How does a protein get a grip on exposed carboxylates and loop backbone, groups that water already serves well? That was the chemical problem at this site on a barstar (barnase inhibitor) domain-containing protein from Pseudomonadota, where an acidic helix lay between loops. The binder was a nanobody of 115 residues. Every structure and binding outcome here came from computation, not experiment.

The target sequence: MREFIIDCSEFNDEADFWAAYLSTTQPEGAQLFGRNFDALWDALSAGGPGWPGECVLRFVNTDVLRRWQDGNFYRTLQKIALDSRTIAIHMD

The starting nanobody: QVQLQESGGGLVQAGGSLRLSCAVSGISVSDVFSYWYRQAPGKQRELVAIIRILGSTNYADSAKGRFTISRDNTKNTVYLQMDNLKPEDTAVYYCNAREGFRQYWGQGTQVTVSS

The two are predicted to dock like this:
């Protein structure tokens, strides 16, 4: 099973997070992937645009994410990781 | 038990508008990801528009600026408003609902745009 590692340490903003997701996983339908969590959940739960294939997603050095949206960006990603049934998602 | 039925297709002149409806029964439109696809003769089916559970939308490049996907939770219906129609928009349009990896499809509605 393929593992994708997304290192968050050098991200300056949310756009960097989404760009890294797309460049790392190179998913089908990327041009129709809304760079937001509604779209990520569509992809991960239903195979919508942005689906990375069967894999493990590992986010490392995630402390930087806690600064966005008053911490809500990190909490939302964490909830998706806990709720995912289709692929394993790990966060440091 | 889940059923999707498209309506609102027909013949329209170039530059005209149509609104397609997808009536959903057996599941709430607020609980599914809703997609419009189209397929022209001799071409592969293509995804045109998406409305997601939290209401975000995306459009294929061929549809951006001309088509609008929406839903009405009280009527349990998904819509595709198509403006400034072109002959290349001629296709059978299908609605699709996704509940996890389970997909439901309508029978399709024909849209024909004359020059």
């Amino acid at each position: 099973m393929r593992e994708f590692i997304i290192d968050c340490s050098e991200f300056n903003d949310e756009a960097d997070f989404w760009a890294a997701y797309l460049s790392t996983t190179q998913p089908e339908g990327a041009q129709l992937f809304g760079r937001n969590f509604d779209a990520l959940w569509d992809a991960l739960s239903a195979g919508g645009p942005g689906w990375p294939g069967e894999c493990v997603l590992r986010f490392v050095n995630t402390d930087v994410l806690r600064r966005w949206q008053d911490g809500n960006f990190y909490r939302t990603l964490q909830k998706i990781a806990l709720d995912s049934r289709t692929i394993a998602i790990h966060m440091d | 038990q889940v059923q999707l039925q498209e309506s609102g297709g027909g013949l329209v002149q170039a530059g005209g508008s149509l609104r397609l409806s997808c009536a959903v029964s057996g599941i709430s439109v607020s609980d599914v990801f809703s997609y419009w696809y189209r397929q022209a003769p001799g071409k592969q089916r293509e995804l045109v528009a998406i409305i997601r559970i939290l209401g975000s939308t995306n459009y294929a490049d061929s549809a951006k600026g001309r088509f609008t996907i929406s839903r009405d939770n009280t009527k349990n219906t998904v819509y595709l408003q198509m403006d400034n129609l072109k002959p290349e928009d001629t296709a059978v349009y299908y609605c699709n609902a996704r509940e996890g990896f389970r997909q439901y499809w309508g029978q399709g509605t024909q849209v024909t745009v004359s020059s």

Numbering runs sequentially along each chain and follows no antibody scheme. In the starting model, the nanobody's CDR1 rested on the helix, CDR2 reached the target's Asp38, Asp42 and the loop around Leu32, and CDR3 lay near the target's Ser45 and Ala46. A script chose the mutations, always making them in the nanobody and on the best design so far.

## Round 1: positions 33 and 58

At first pass, tyrosine in place of Phe33 with arginine in place of Asn58 seemed to hurt predicted binding badly. Phe33, in CDR1, had rested against the target's Trp41, Asp42 and Ala46, while Asn58, in CDR2, had hydrogen-bonded to the target's Gly34 backbone. The variant could not be placed reliably, so neither the added hydroxyl nor the long cation could be singled out.

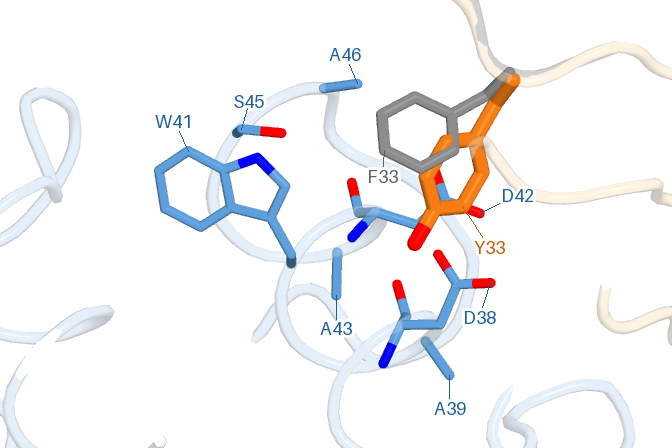
Tyrosine (orange) in place of Phe33 (gray), with the variant laid onto the earlier pose, near the target's Trp41, Asp42 and Ala46 (blue). Each close-up shows one of several predicted models, with close polar atoms joined by dashes; the description keeps to bonds found in a majority of the models.

## Round 2: positions 58 and 100

With threonine in place of Asn58 and histidine in place of Gly100, the binder was predicted to hold on more loosely than the best design so far. Thr58 still touched the target's Leu32 but lost the bond to Gly34. The binder's Leu47 and Arg52 also let go of Leu32, while His100, in CDR3, only grazed the target. A weaker hold on that loop may have contributed.

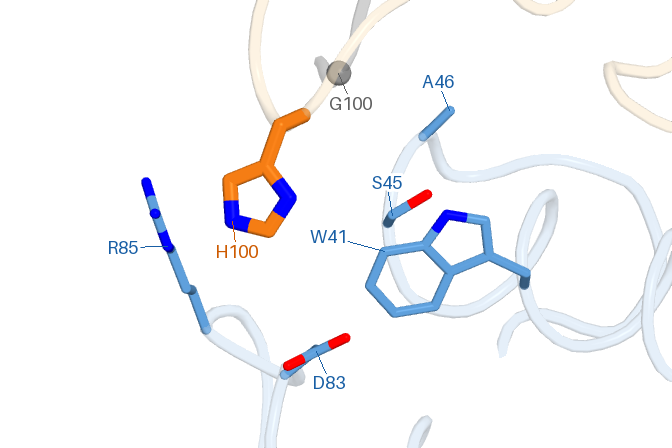
Histidine in place of Gly100, near the target's Trp41, Ser45, Asp83 and Arg85.

## Round 3: positions 35 and 55

Asparagine in place of Tyr35 and histidine in place of Gly55 raised a flag for a large possible loss of predicted affinity. Tyr35 had hydrogen-bonded to the target's Asp42 and leaned on Pro49, and the backbone of Gly55 had bonded to the target's Asp38. No dependable complex emerged. Asparagine may have been too short, or histidine may have disturbed the CDR2 turn.

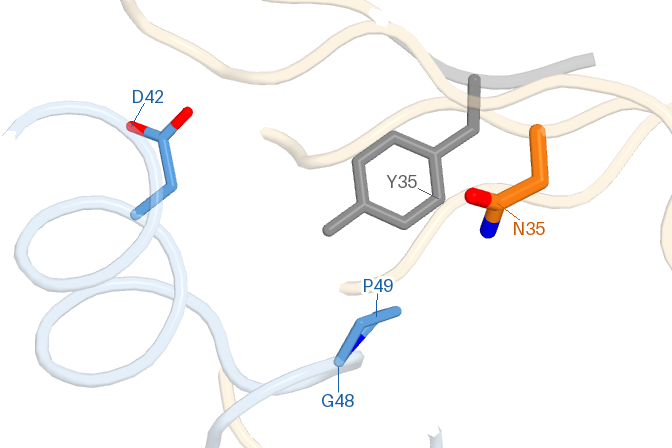
Asparagine in place of Tyr35, near the target's Asp42 and Pro49.

## Round 4: positions 52 and 100

When tyrosine in place of Arg52 and histidine in place of Gly100 were modelled, the complex was strongly destabilized. Arg52, in CDR2, had formed a salt bridge with the target's Asp42 and a hydrogen bond to its Leu32 backbone. Tyrosine could not supply that charge, a plausible reason why the pose became uncertain, although His100 may have shared the blame.

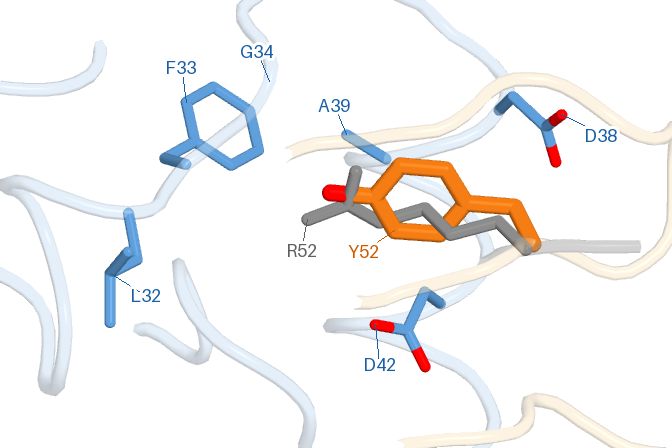
Tyrosine in place of Arg52, near the target's Leu32, Asp38 and Asp42.

## Round 5: positions 35 and 101

Leucine in place of Tyr35 and leucine in place of Phe101 probably made a much worse binder, by the prediction. Leu35 had no hydroxyl for the target's Asp42, and Leu101 removed a CDR3 ring that had spread over the target's Ser45, Ala46, Gly47, Trp51 and Thr86. Without a trustworthy pose, the two effects could not be separated.

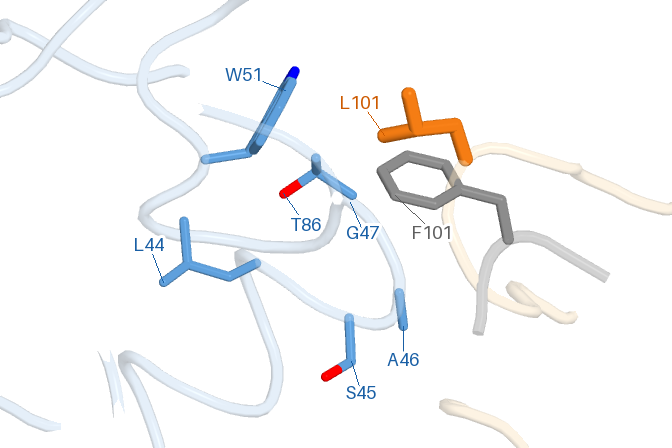
Leucine in place of Phe101, near the target's Ser45, Trp51 and Thr86.

## Round 6: position 100

On its own, threonine in place of Gly100 appeared to damage modelled binding severely. Glycine had brushed the target's Ser45 and Ala46, and threonine brushed only Ser45. Next door, the binder's Phe101 came away from Ser45, Ala46 and Gly47, although its Arg98 gained a bond to the Ala46 backbone. Glycine may have allowed a loop shape that a branched residue resisted.

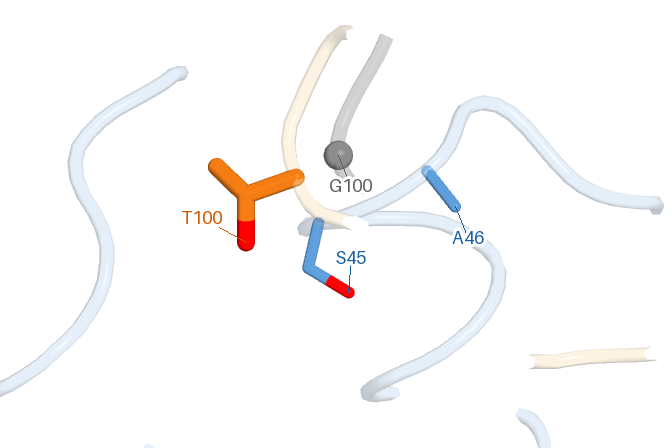
Threonine in place of Gly100, beside the target's Ser45 and Ala46.

## Round 7: positions 52 and 58

After tyrosine in place of Arg52 and serine in place of Asn58, the expected grip was far looser than that of the best design so far. Both original side chains had hydrogen-bonded to the target's backbone, at Leu32 and Gly34 respectively, and the variant found no convincing position. The missing positive charge near the target's Asp42 was again a suspect, though not an isolated one.

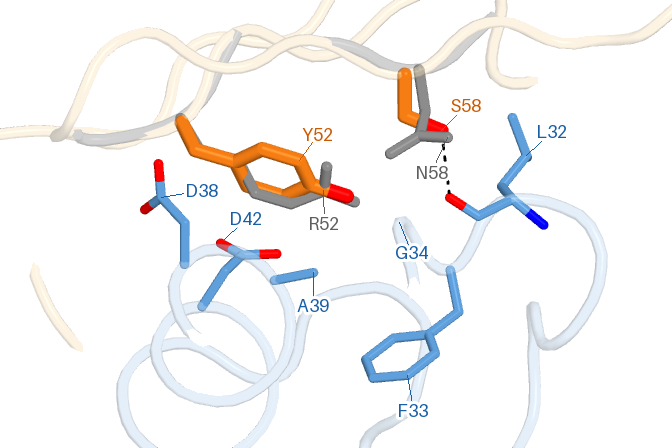
Tyrosine in place of Arg52 and serine in place of Asn58, near the target's Leu32, Gly34 and Asp42.

## Round 8: position 33

Arginine in place of Phe33 was flagged for a steep drop in computed affinity. A cation might have seemed a natural partner for the target's Asp42, yet the model could no longer settle on a complex. The phenyl ring had also covered the target's Trp41 and Ala46, which suggested that a flat, nonpolar face mattered more here than charge.

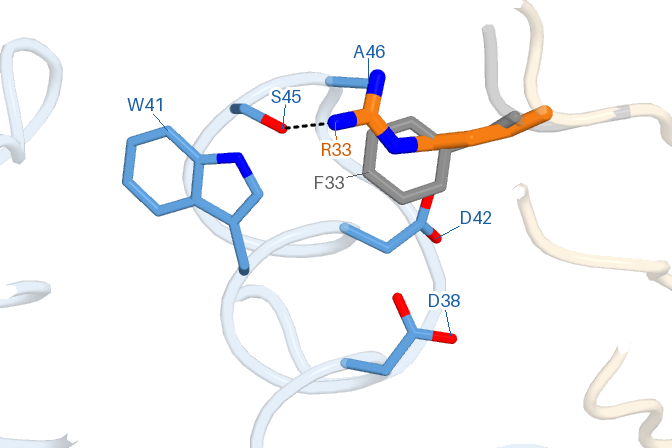
Arginine in place of Phe33, near the target's Trp41, Asp42 and Ala46.

## Round 9: positions 56 and 57

Modelling aspartate in place of Ser56 with isoleucine in place of Thr57 stabilized the complex. Ser56 had bonded to the target's Asp38 through both side chain and backbone. Asp56 kept the backbone bond and engaged the target's Asn36, whose amide can donate a hydrogen bond to a carboxylate. Position 57 made no lasting contact either way. Elsewhere, the binder's Arg98 gained a bond to the target's Ala46 backbone, and Phe101 left the target's Trp51.

The new partner offered a plausible explanation, but Ile57 might have helped indirectly. Both mutations were carried forward.

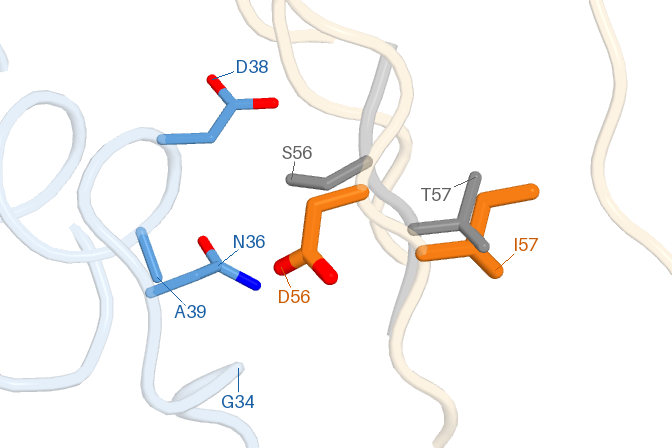
Aspartate in place of Ser56 and isoleucine in place of Thr57, near the target's Asn36 and Asp38.

## Round 10: positions 52 and 101

Glycine in place of Arg52 with leucine in place of Phe101 gave what was probably a far poorer binder in the model. Glycine removed the entire side chain that had lain along the target's Asp38, Ala39 and Asp42, and leucine replaced a ring now touching its Ser45 and Thr86. The binding mode became uncertain, plausibly through loss of the salt bridge.

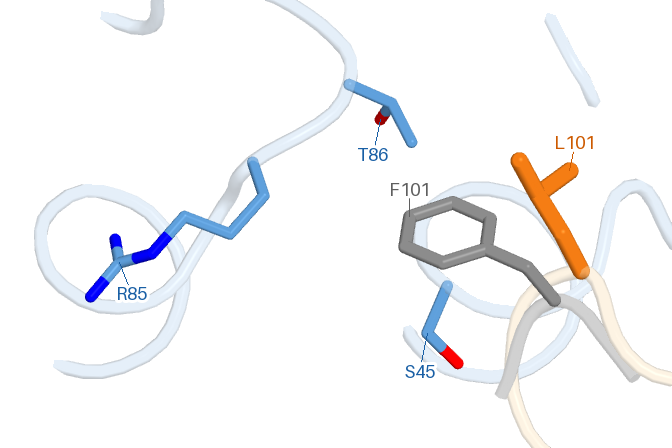
Leucine in place of Phe101, with the variant laid onto the earlier pose, near the target's Ser45, Arg85 and Thr86.

## Round 11: positions 52 and 100

Threonine in place of Arg52 and isoleucine in place of Gly100 looked very harmful to predicted binding. Threonine had neither arginine's reach nor its charge for the target's Asp42, and isoleucine put a branched side chain where one had already proved costly. Either could have accounted for the lack of a reliable pose.

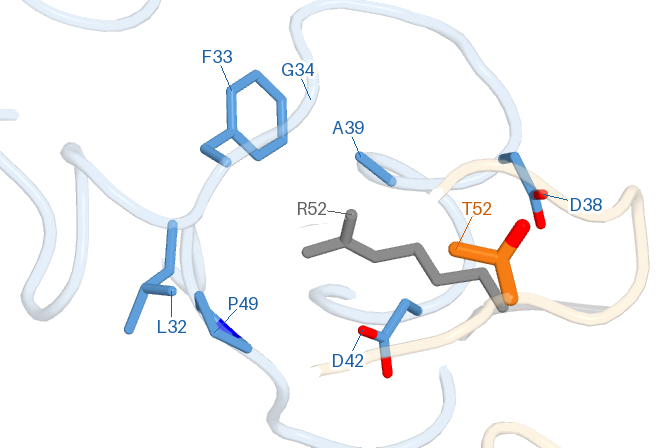
Threonine in place of Arg52, with the variant laid onto the earlier pose, near the target's Leu32, Asp38 and Asp42.

## Round 12: positions 52 and 54

With phenylalanine in place of Arg52 and tyrosine in place of Leu54, the binder was expected to hold on much more weakly than the best design so far. Leu54 had nestled against the target's Asp38 and bonded to it through the backbone. The variant had no credible placement, and the aromatic rings presumably made poor partners for this acidic stretch.

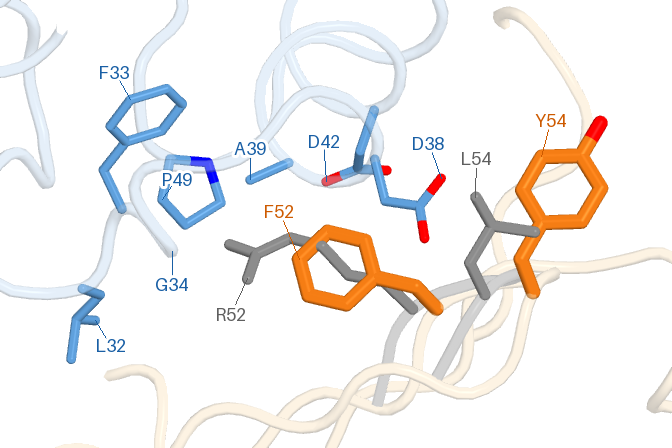
Phenylalanine in place of Arg52 and tyrosine in place of Leu54, near the target's Asp38, Ala39 and Asp42.

## Round 13: positions 58 and 59

The flag on tyrosine in place of Asn58 and phenylalanine in place of Tyr59 was a major predicted loss of affinity. Tyr58 touched the target's Leu32 but gave up the Gly34 bond, and position 59 lost its faint contact with Leu32. The binder's Leu47 and Arg52 also disengaged from Leu32, and Asp56 no longer pressed against the target's Asn36. Extra bulk may have pushed that loop away.

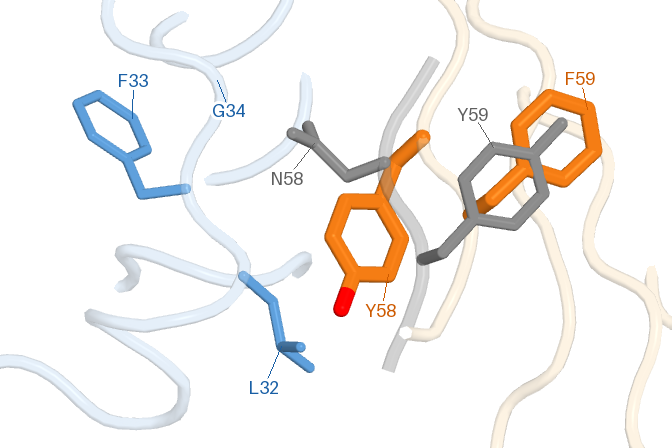
Tyrosine in place of Asn58 and phenylalanine in place of Tyr59, near the target's Leu32 and Gly34.

## Round 14: position 33

When valine in place of Phe33 was modelled, the complex became far less stable. Valine still met the target's Asp42 but fell short of Trp41 and Ala46, and the binder's Arg98 lost its bond to the Ala46 backbone. Being nonpolar was apparently not enough without the ring's breadth.

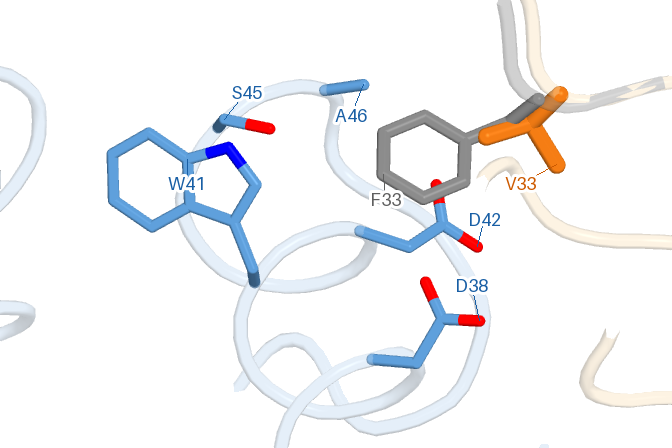
Valine in place of Phe33, near the target's Trp41, Asp42 and Ala46.

## Round 15: positions 59 and 101

Arginine in place of Tyr59 with glutamine in place of Phe101 probably made a better binder, according to the model. Arg59 only skimmed the target's Leu32, as tyrosine had, and Gln101 touched the target's Ser45 and Thr86 more lightly than phenylalanine. The contacts did not explain the gain, and neither mutation could take the credit alone. Both were kept.

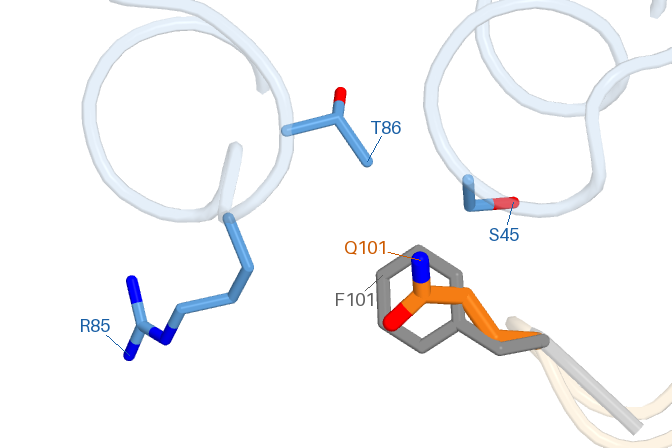
Glutamine in place of Phe101, near the target's Ser45, Arg85 and Thr86.

## Round 16: position 28

Lysine in place of Ser28 seemed neutral for predicted binding. This CDR1 position made no sustained contact with the target before or after, so the added charge presumably faced solvent, too far from the acidic helix to matter. Serine stayed.

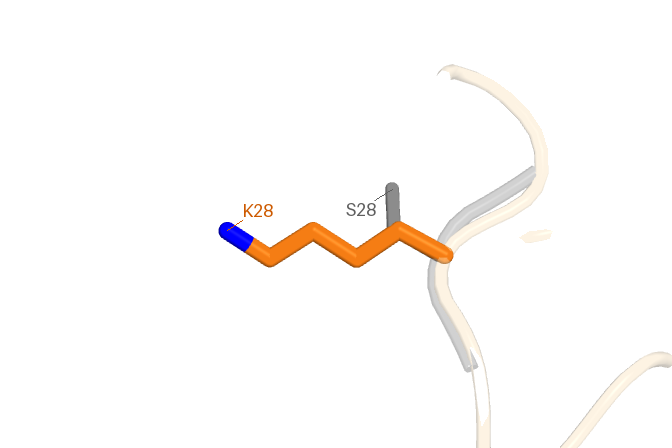
Lysine in place of Ser28, with no target residue close enough to be drawn.

## Round 17: positions 52 and 56

After histidine in place of Arg52 and serine in place of Asp56, the computed hold was far weaker than that of the best design so far. Histidine, shorter and mostly uncharged, was an unlikely substitute in the salt bridge to the target's Asp42, and the reversion removed the carboxylate that had met its Asn36. No pose could be trusted. Since Ser56 had supported a complex earlier, suspicion fell mainly on His52.

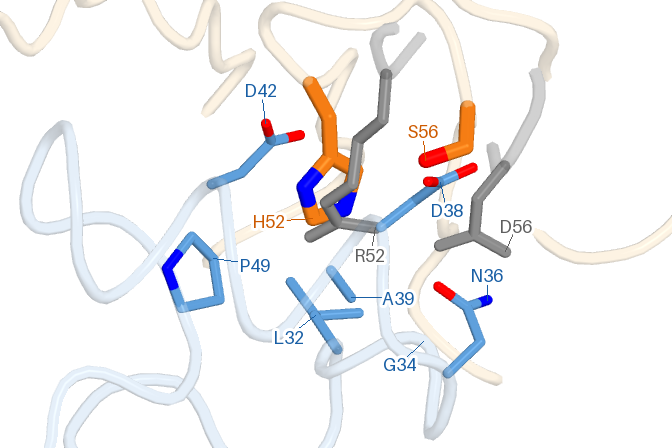
Histidine in place of Arg52 and serine in place of Asp56, near the target's Asn36, Asp38 and Asp42.

## Round 18: position 58

Serine in place of Asn58 was flagged as a possible gain in predicted affinity. It traded asparagine's bond to the target's Gly34 backbone for one to the Leu32 backbone. The binder's Gln101 settled against the target's Thr86, while its Leu47 left Leu32. A small, unbranched hydrogen-bonding group seemed to suit this loop, which also pointed to Tyr52 as the likelier culprit in round 7. Ser58 was carried forward.

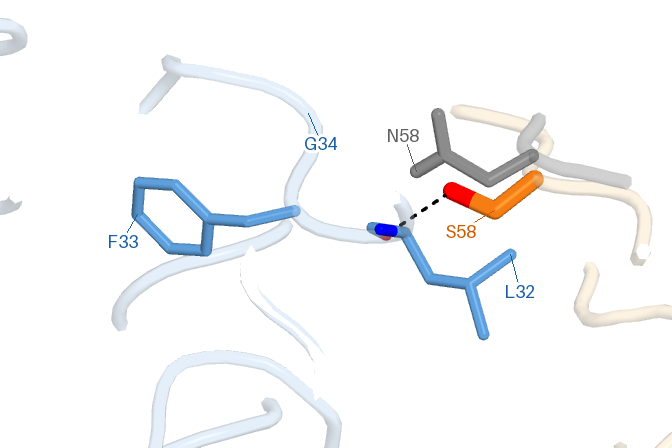
Serine in place of Asn58, beside the target's Leu32, Phe33 and Gly34.

## Round 19: positions 33 and 100

Modelled together, leucine in place of Phe33 and leucine in place of Gly100 greatly destabilized the complex. One removed the ring lying on the target's Trp41 and Asp42, and the other added bulk beside its Ser45 and Ala46. The pose was left unresolved, and earlier single mutations made both positions plausible causes.

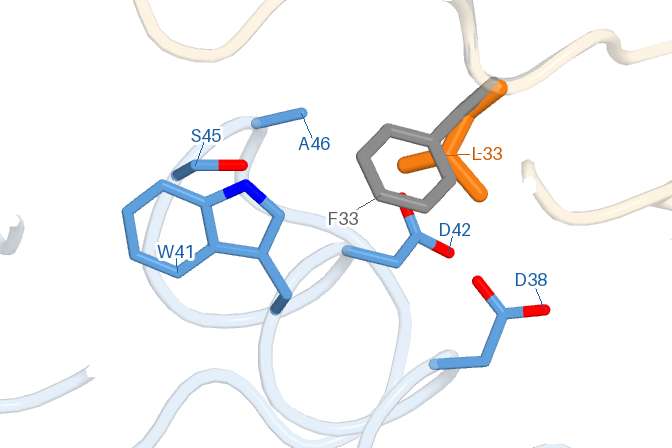
Leucine in place of Phe33, with the variant laid onto the earlier pose, near the target's Trp41 and Asp42.

## The design and the site

The best design overall came from round 18 and carried Asp56, Ile57, Ser58, Arg59 and Gln101. Its predicted binding was far better than that of the starting nanobody, and its interface was modelled with confidence.

Its sequence: QVQLQESGGGLVQAGGSLRLSCAVSGISVSDVFSYWYRQAPGKQRELVAIIRILGDISRADSAKGRFTISRDNTKNTVYLQMDNLKPEDTAVYYCNAREGQRQYWGQGTQVTVSS

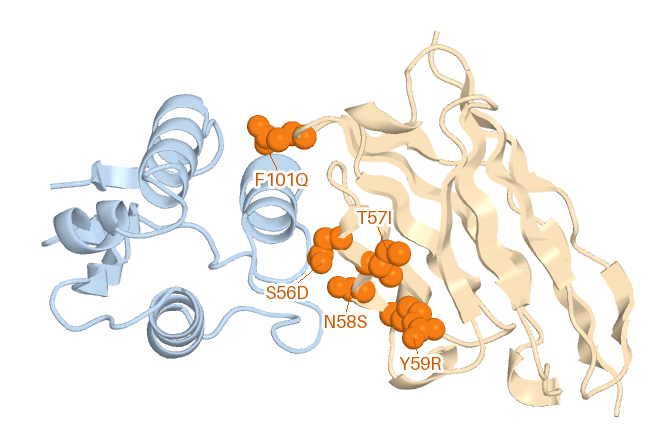
The whole final complex, with the target pale blue, the binder pale orange and the side chains that differ from the start as orange spheres.

So what did this target want? At its Asp42, the predictions favored a salt bridge from the binder's Arg52 and a hydrogen bond from Tyr35, although both were only ever replaced alongside another mutation. Over the target's Trp41, they favored the plain aromatic ring of Phe33. The target's Asp38 was held by the binder's backbone from Ile53 through Asp56, with the Asp56 side chain reaching the target's Asn36.

At the edges, the models preferred a small serine at binder position 58, bonded to the target's Leu32 backbone, and glycine at position 100. The binder's Arg98 and Gln101 bonded to the target's backbone at Ala46 and Ser45, so position 101 did not need a ring, at least alongside Arg59.

The predictions argued against shrinking or charging the binder's position 33, giving up Arg52 or Tyr35, and adding bulk at 58 or 100. They favored answering the target's carboxylates with well-placed donors, covering the neighboring tryptophan with a ring, and leaving the loops room to fit.